User: The target is a response regulator from a Nitrospirota bacterium.

Target sequence: MPWHRSCSSDCMMQGENVKRRSPTNALVIDAHSDIREVLSDMLRHEGYRVKAVGSGAEGLRQVMQDHYEVALLDIRLPDLDGPSVLRVMRELDPSLPIIVLTGYATVENTMKTRVKSAFAHLTKPYNQEEIKTILRRAVGVNRLAEKCEQVRSAAQRWQIG

Starting binder: MSDRRRRRRRLFEKAIRLMKIFASLTGGKDEDDPEDVLSAIEKRIKTAKSPPLRRLLIVLKDLLKELFKEEKEEKEEEKR

Structure prediction before any mutation:
């Protein structure tokens, strides 16, 4: 059973370097202040350092100004086309896992195509445990991507020099 | 110290990514000069027929201006 989930994969995560990291920075982008408060409280309880903003423009500004390890993005934004915001965020930081939050009872095929670059999609109302599980997975993938980039950058330096 | 150099590198990388996004949205990649990129964005904003596209272009312009402003401030600090 544990070997089928690839114990070596889990061991590699555990064996790579279990270091204390600075607080995980999370960005929440949702137009509704009560939802921002609920999500922020949940994330802070899980140990995240949270910045929550109410518009797509401010969300993009935050990704420009700071480094985030995970983002929650409500696709319905008051100022910008949400899928376009997702695209720009992904281009600004390709390592940033973005979890899309939507209130759609049905998701049109064109919307699914436009948000394929998201790490995950959640439809409201969503379960807090589901969000916590997805967040842990997203942060884990981000940490692996960062380690791979560190190794690749070091190898590139030796080839250049 | 090394935080300042790391921050400048991140800002520079994000500026390059913003210019690539702008080129993708306007159908070209000819602009390498920041002033030319800003001029092209402003021209495209005036001719954009799609309100969502126009709003996105305005946001991209403002973000790029912020990056150029921060780069100028860092040069002044380095100079003293």
């Amino acid at each position: 059973m544990p070997w089928h989930r690839s114990c070596s994969s889990d061991c590699m995560m555990q064996g790579e370097n279990v270091k204390r990291r600075s607080p995980t920075n999370a960005l929440v982008i949702d137009a509704h202040s009560d939802i921002r408060e609920v999500l922020s409280d949940m994330l802070r309880h899980e140990g995240y350092r949270v910045k929550a903003v109410g518009s797509g423009a401010e969300g993009l500004r935050q990704v420009m100004q700071d480094h985030y390890e995970v983002a929650l993005l409500d696709i319905r934004l008051p100022d910008l086309d949400g899928p376009s915001v997702l695209r720009v965020m992904r281009e600004l930081d390709p390592s940033l896992p973005i979890i899309v939050l939507t209130g759609y009872a049905t998701v049109e095929n064109t919307m699914k195509t436009r948000v394929k670059s998201a790490f995950a999609h959640l439809t409201k109302p969503y379960n807090q445990e589901e969000i916590k599980t997805i967040l842990r997975r997203a942060v884990g993938v981000n940490r692996l991507a960062e380690k791979c980039e560190q190794v690749r950058s070091a190898a590139q330096r030796w080839q250049i020099g | 110290m090394s935080d300042r150099r790391r921050r400048r590198r991140r800002l520079f990388e994000k500026a390059i990514r913003l210019m690539k996004i702008f080129a993708s949205l306007t159908g070209g990649k000819d602009e390498d000069d920041p002033e030319d990129v800003l001029s092209a964005i402003e021209k495209r904003i005036k001719t954009a027929k799609s309100p969502p596209l126009r709003r996105l272009l305005i946001v991209l312009k403002d973000l790029l201006k912020e990056l150029f402003k921060e780069e100028k401030e860092e040069k002044e600090e380095e100079k003293r």

Advisor: All structures and outcomes here come from computational predictions of the interface, not from measurements.

User: Does the binder bind the target better with p.Arg10Phe and p.Leu67Val?

Advisor: Yes, far better in the prediction, and both substitutions carry forward. In binder helix 1, Arg10 has no stable partner, whereas Phe10 lays its ring against target Gln65 and Asp66. In helix 3, Val67 meets target Met64 as leucine does. Binder Arg7 and Lys14 gain hydrogen bonds to the target backbone at Gln65 and Leu92, respectively. The ring may help, but neither substitution is tested alone.

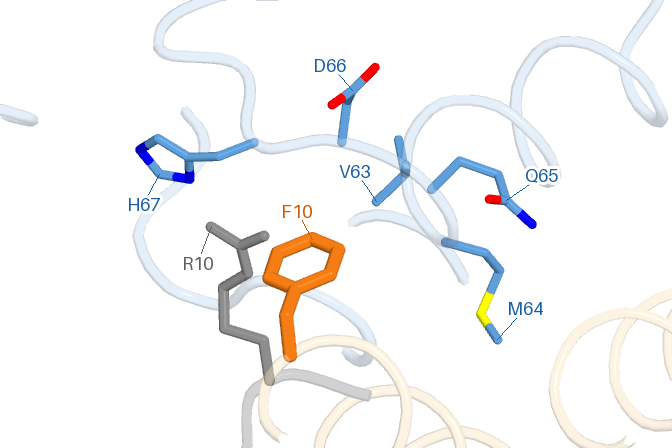
Binder p.Arg10Phe near target Gln65 and Asp66, with the old side chain gray, the new one orange and target residues blue. In every panel, a dashed line is a polar contact in that particular model; some don't hold up in repeat predictions, and the text doesn't count them.

User: I'm thinking about p.Phe10Ser with p.Arg55Leu. Worth it?

Advisor: Probably not; binding is predicted to fall sharply. Binder Ser10 loses the ring's contacts with target Gln65 and Asp66. Binder Leu55 cannot form arginine's hydrogen bond to the backbone of target Asp79, and only grazes that residue and Leu80. Either loss could matter.

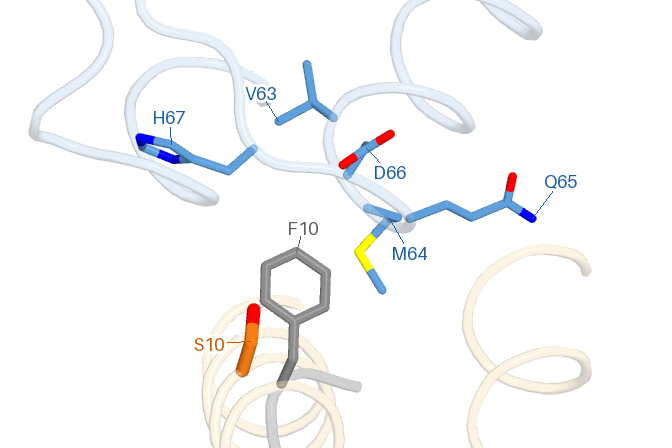
Binder p.Phe10Ser near target Gln65 and Asp66.

User: Could p.Leu60Tyr cost the binder some of its grip?

Advisor: Yes, the predicted grip loosens greatly. Binder Leu60, in helix 3, only brushes the target's Leu60 and Val88, while tyrosine rests against Val88. That closer contact doesn't explain the drop.

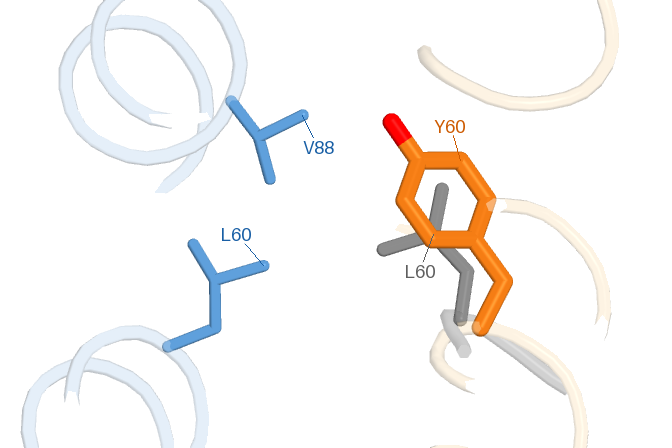
Binder p.Leu60Tyr near target Leu60 and Val88.

User: How should p.Leu63Lys rank against the best design so far?

Advisor: Far below it in predicted binding. Binder Leu63, in helix 3, lies against target Leu60 and Arg61. The variant has no reliably modelled position on the target, perhaps because a positive charge is unwelcome beside a leucine and an arginine.

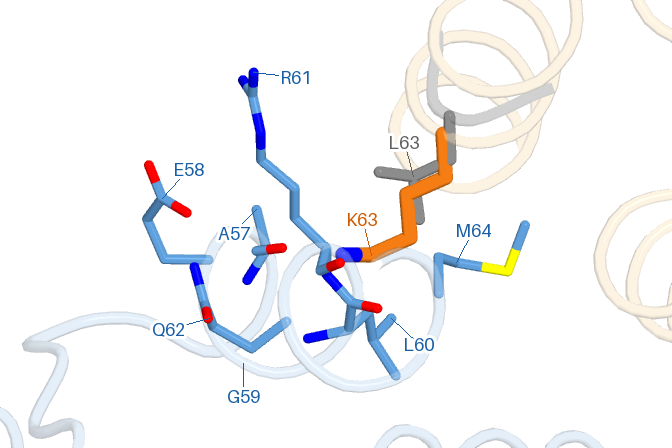
Binder p.Leu63Lys, overlaid on the earlier pose, near target Leu60 and Arg61.

User: Does the binder do better with p.Arg17Tyr and p.Leu60Tyr?

Advisor: No, predicted binding is much worse. Binder Arg17, in helix 1, hydrogen-bonds to the backbone of target Glu91 and lies along Leu92 and Pro94. The variant cannot be placed with confidence, and since p.Leu60Tyr alone already hurts, the effect of binder Tyr17 is unclear.

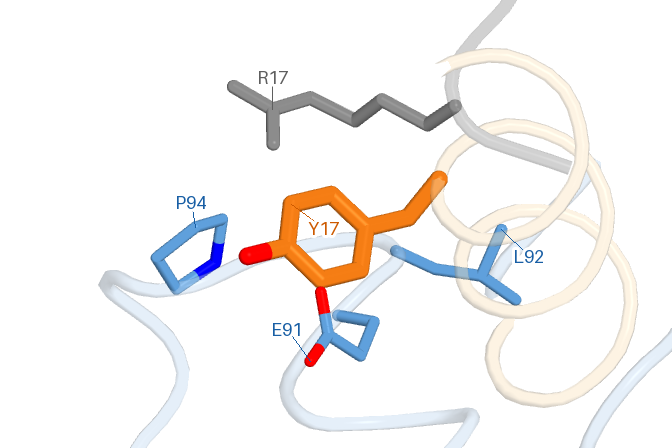
Binder p.Arg17Tyr, overlaid on the earlier pose, near target Glu91, Leu92 and Pro94.

User: Is p.Lys14Tyr with p.Leu18Phe worth trying?

Advisor: Probably not; a large loss of binding is expected. Both new helix 1 rings touch target Met64 and Leu92, as binder Leu18 already does. However, binder Lys14's hydrogen bonds to the backbone of target Val63 and Leu92 disappear, and binder Arg7 and Phe10 lose their contacts around target Gln65. The added bulk may shift the helix.

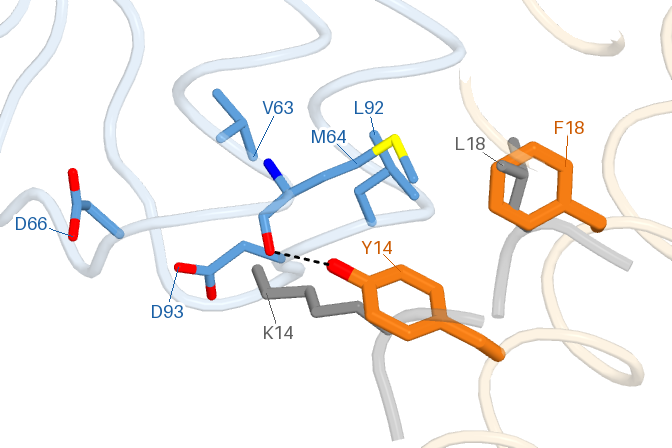
Binder p.Lys14Tyr and p.Leu18Phe near target Val63, Met64 and Leu92.

User: Could p.Lys61Arg weaken the hold?

Advisor: No, the predicted hold stays about the same. Neither side chain at this helix 3 position engages the target consistently, and the binder keeps Lys61.

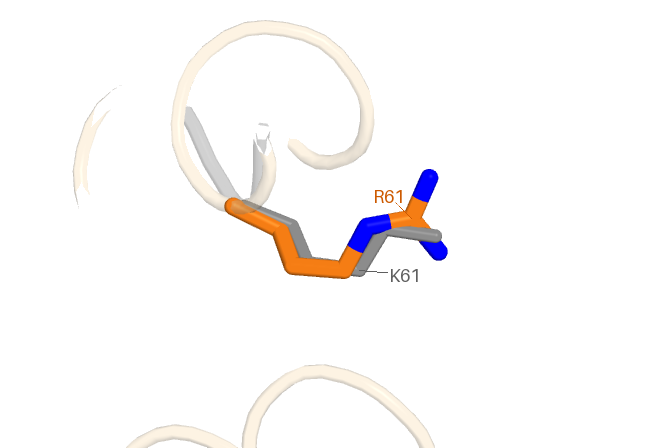
Binder p.Lys61Arg, with no target residue close enough to draw.

User: Where does p.Arg17Glu with p.Leu18Gln rank?

Advisor: Far below the best design so far in computed binding, with no dependable bound structure. Glutamate cannot donate binder Arg17's hydrogen bond and may repel target Glu91. Glutamine brings a polar group where binder Leu18 covers the target's hydrophobic Met64 and Leu92. Either could be responsible.

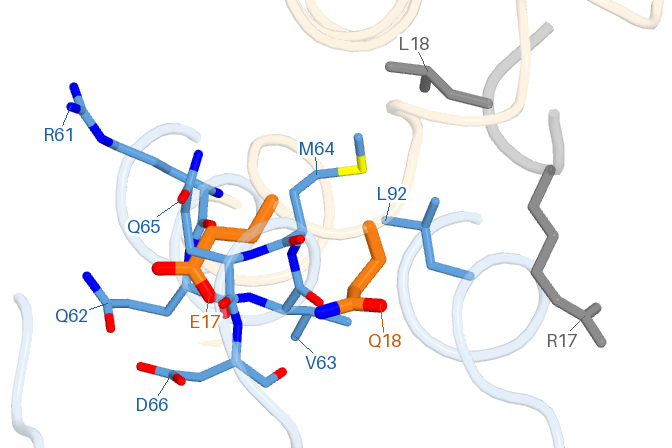
Binder p.Leu18Gln and p.Arg17Glu, overlaid on the earlier pose, with target Met64 and Leu92.

User: Does p.Leu63Ser improve binding?

Advisor: No, it is predicted to be much worse. Binder Ser63 touches target Met64 but gives up leucine's contacts with target Leu60 and Arg61, while binder Val59 shifts from target Leu80 to Leu60. Together with the lysine result, this suggests that position 63 needs a sizeable nonpolar side chain.

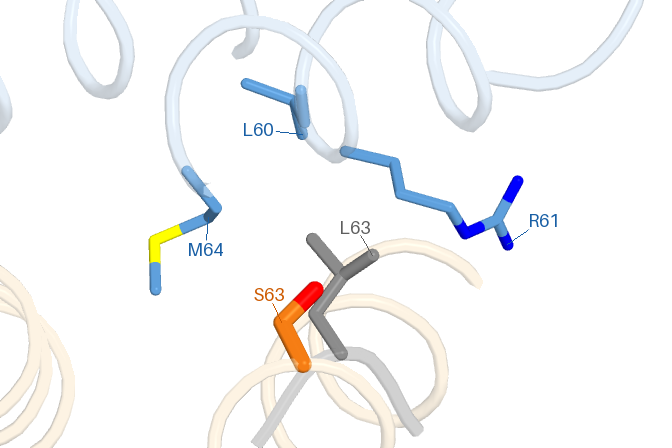
Binder p.Leu63Ser near target Leu60, Arg61 and Met64.

User: What about p.Lys14Arg as the next step? Worth it?

Advisor: Probably, yes. A gain in binding is predicted, and it carries forward. Binder Arg14 keeps lysine's contact with target Met64 and its hydrogen bonds to the backbone of Val63 and Leu92. It adds packing against target Leu92 and Asp93, plus a salt bridge to Asp93. Arginine's broad charged tip seems able to serve these partners at once.

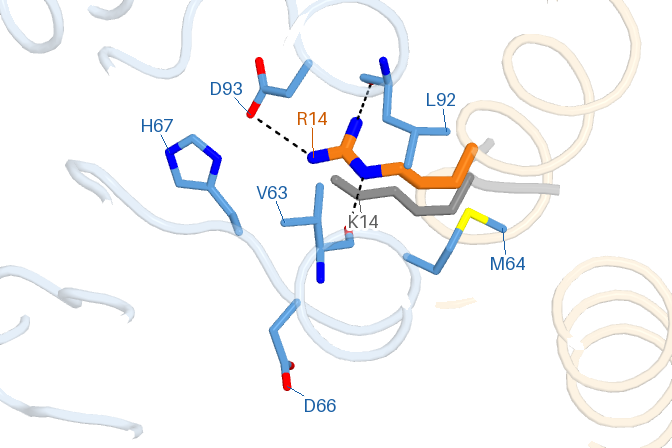
Binder p.Lys14Arg near target Val63, Leu92 and Asp93.

User: Could p.Arg17His with p.Leu56Ile cost some grip?

Advisor: Yes, the modelled grip loosens greatly. Binder His17 retains arginine's contacts with target Glu91, Leu92 and Pro94, and Ile56 in helix 3 meets target Leu80 and Val88 as leucine does. Binder Arg7 and Glu70 lose hydrogen bonds to target Gln65, but contacts at the substituted positions leave the drop unexplained.

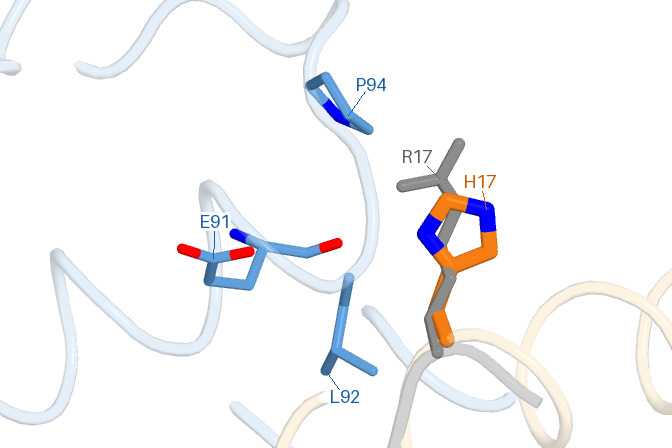
Binder p.Arg17His near target Glu91, Leu92 and Pro94.

User: How does p.Ser24Lys with p.Leu25Asp compare with the best design so far?

Advisor: It falls far below in predicted binding. In binder helix 1, Ser24 hydrogen-bonds to target Arg87 and Leu25 skims it, while neither replacement makes a lasting contact. Binder Arg7 and Glu70 also lose hydrogen bonds to target Gln65. The lysine may be repelled by target Arg87, though this step doesn't isolate it.

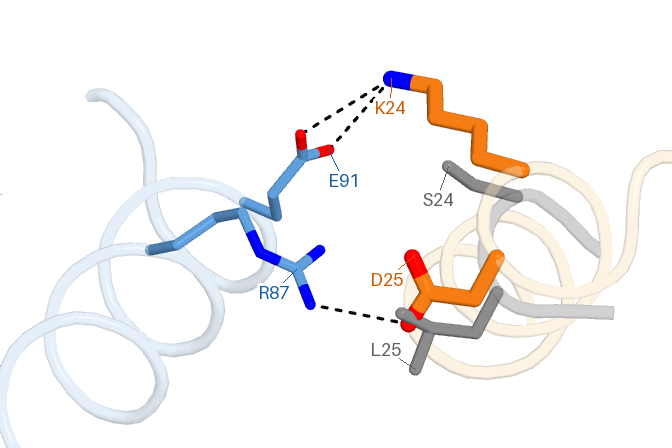
Binder p.Ser24Lys and p.Leu25Asp near target Arg87 and Glu91.

User: Is binding better with p.Asp32Lys?

Advisor: No, it is predicted to be about the same, so Asp32 stays. This binder loop position has no regular target partner with either charge. Binder Val67 and Glu70 lose contact with target Met64 and Gln65, respectively, at no evident cost.

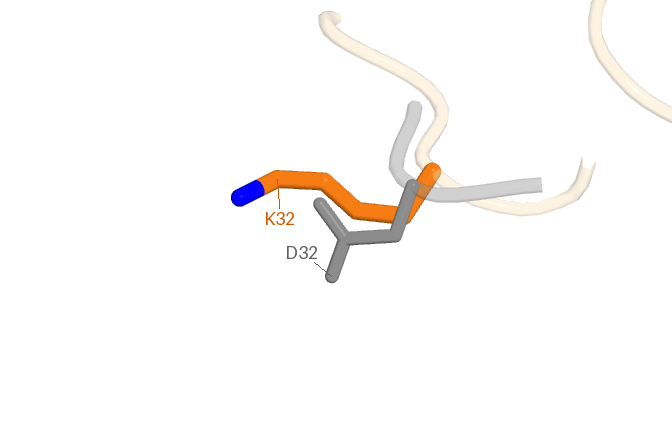
Binder p.Asp32Lys, with no target residue near enough to show.

User: Would p.Leu56Glu with p.Val67Arg be worthwhile?

Advisor: Probably not; predicted binding drops steeply, and the variant's placement is uncertain. Binder Leu56 sits against target Leu80 and Val88, and binder Val67 against target Met64. Both substitutions bring charge to hydrophobic surfaces, where shedding water is likely to be costly.

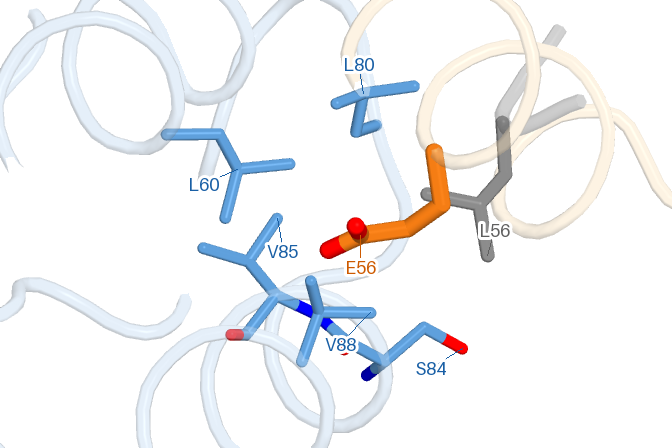
Binder p.Leu56Glu, overlaid on the earlier pose, near target Leu80 and Val88.

User: Might p.Arg14Tyr with p.Val59Tyr loosen the grip?

Advisor: Yes, severely in the prediction, and no trustworthy bound arrangement emerges. Tyrosine cannot reproduce binder Arg14's salt bridge to target Asp93. In helix 3, a large ring may also crowd the spot where binder Val59 fits against target Ala57 and Leu80. Their separate effects are unknown.

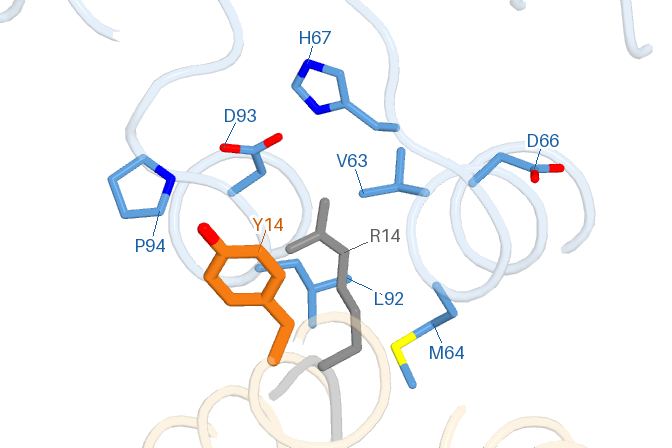
Binder p.Arg14Tyr, overlaid on the earlier pose, near target Met64, Leu92 and Asp93.

User: How should p.Leu25Asp with p.Leu60Tyr rank?

Advisor: Above the best design so far in predicted binding, and both carry forward. Where the two leucines make only glancing contact, binder Asp25 forms a salt bridge with target Arg87 and binder Tyr60 rests on target Val88. Binder Leu11 also reaches target Gln65, while binder Ser24, Val67 and Glu70 lose their contacts.

Each substitution appears in earlier losing steps, so context seems to matter. Asp25 now has serine beside it rather than lysine, which may free it to pair with target Arg87. Tyr60 now shares the binder with Arg14 and Asp25. Neither substitution can take sole credit.

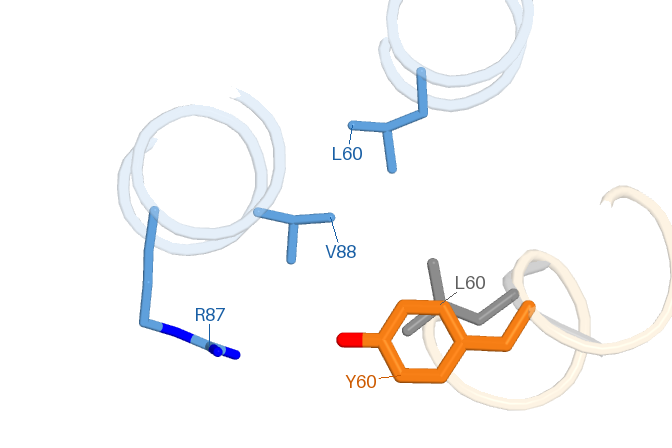
Binder p.Leu60Tyr with target Leu60, Arg87 and Val88.

User: Does the binder bind better with p.Phe22Ser and p.Phe68Asn?

Advisor: No, far worse by prediction, with no convincing bound structure. Neither binder Phe22 in helix 1 nor Phe68 in helix 3 has a persistent target contact. The rings may instead support the binder's own fold, which small polar residues could undermine.

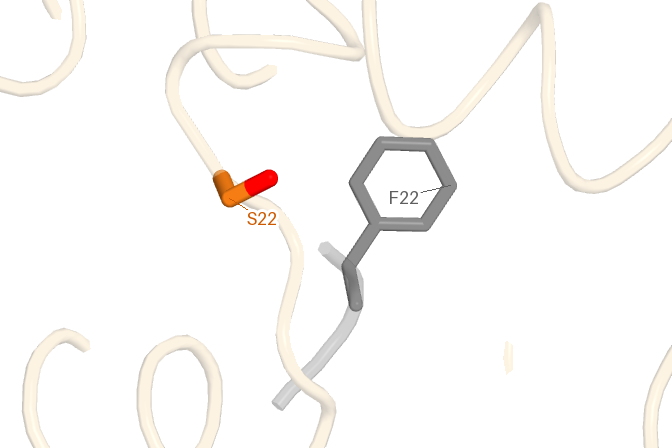
Binder p.Phe22Ser, overlaid on the earlier pose, with no target residue close enough to draw.

User: I'm considering p.Asp25Asn with p.Tyr60Lys. Worth it?

Advisor: Probably not; binding is expected to fall a long way, and the complex cannot be modelled confidently. Asparagine lacks the charge for binder Asp25's salt bridge to target Arg87, and lysine puts a charge where binder Tyr60 meets target Val88. Either or both could hurt.

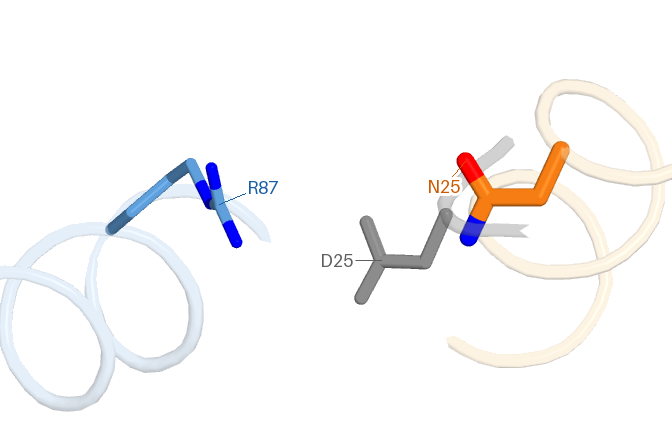
Binder p.Asp25Asn near target Arg87.

User: Which design is best overall?

Advisor: The one carrying p.Arg10Phe, p.Lys14Arg, p.Leu25Asp, p.Leu60Tyr and p.Leu67Val. It has a confidently modelled interface and is predicted to bind far better than the starting binder.

Final binder: MSDRRRRRRFLFERAIRLMKIFASDTGGKDEDDPEDVLSAIEKRIKTAKSPPLRRLLIVYKDLLKEVFKEEKEEKEEEKR

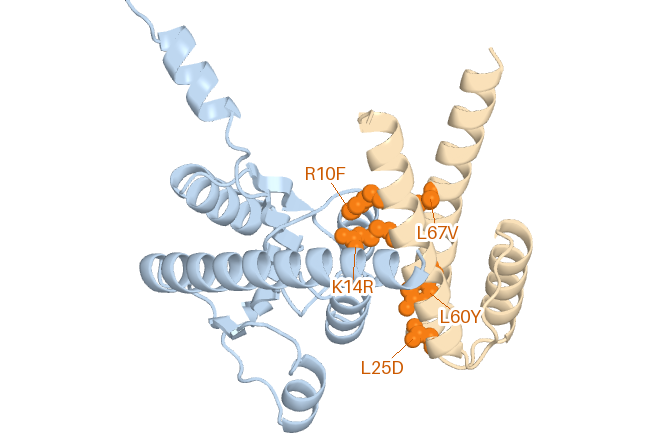
The whole final complex, with the target pale blue, the binder pale orange and side chains that differ from the start as orange spheres.

User: So what does this target want from a binder?

Advisor: The predictions favor a hydrophobic center with matched polar groups around it. Binder Leu18 and Ile21 in helix 1, with Leu56, Val59, Tyr60 and Leu63 in helix 3, cover the target patch formed by Ala57, Leu60, Met64, Leu80, Val88 and Leu92. Binder Phe10 extends that cover to the target's Gln65, Asp66 and His67.

At the rim, the clearest single gain is arginine at binder position 14, which reaches both the target backbone and Asp93. Binder Arg17 and Arg55 also donate hydrogen bonds to the target backbone. Binder Arg7, Asp25 and Glu66 pair with the opposite charges of target Asp66, Arg87 and Arg61, respectively. Binder Asp25 and Tyr60 are supported only as a pair.

The predictions argue against charged or small polar residues at binder position 63. Less firmly, because those substitutions come in pairs, they also argue against polar residues at 10, 18 and 56, tyrosine at 14, replacing Arg17, and removing the rings at 22 and 68, even though those rings make no lasting contact with the target.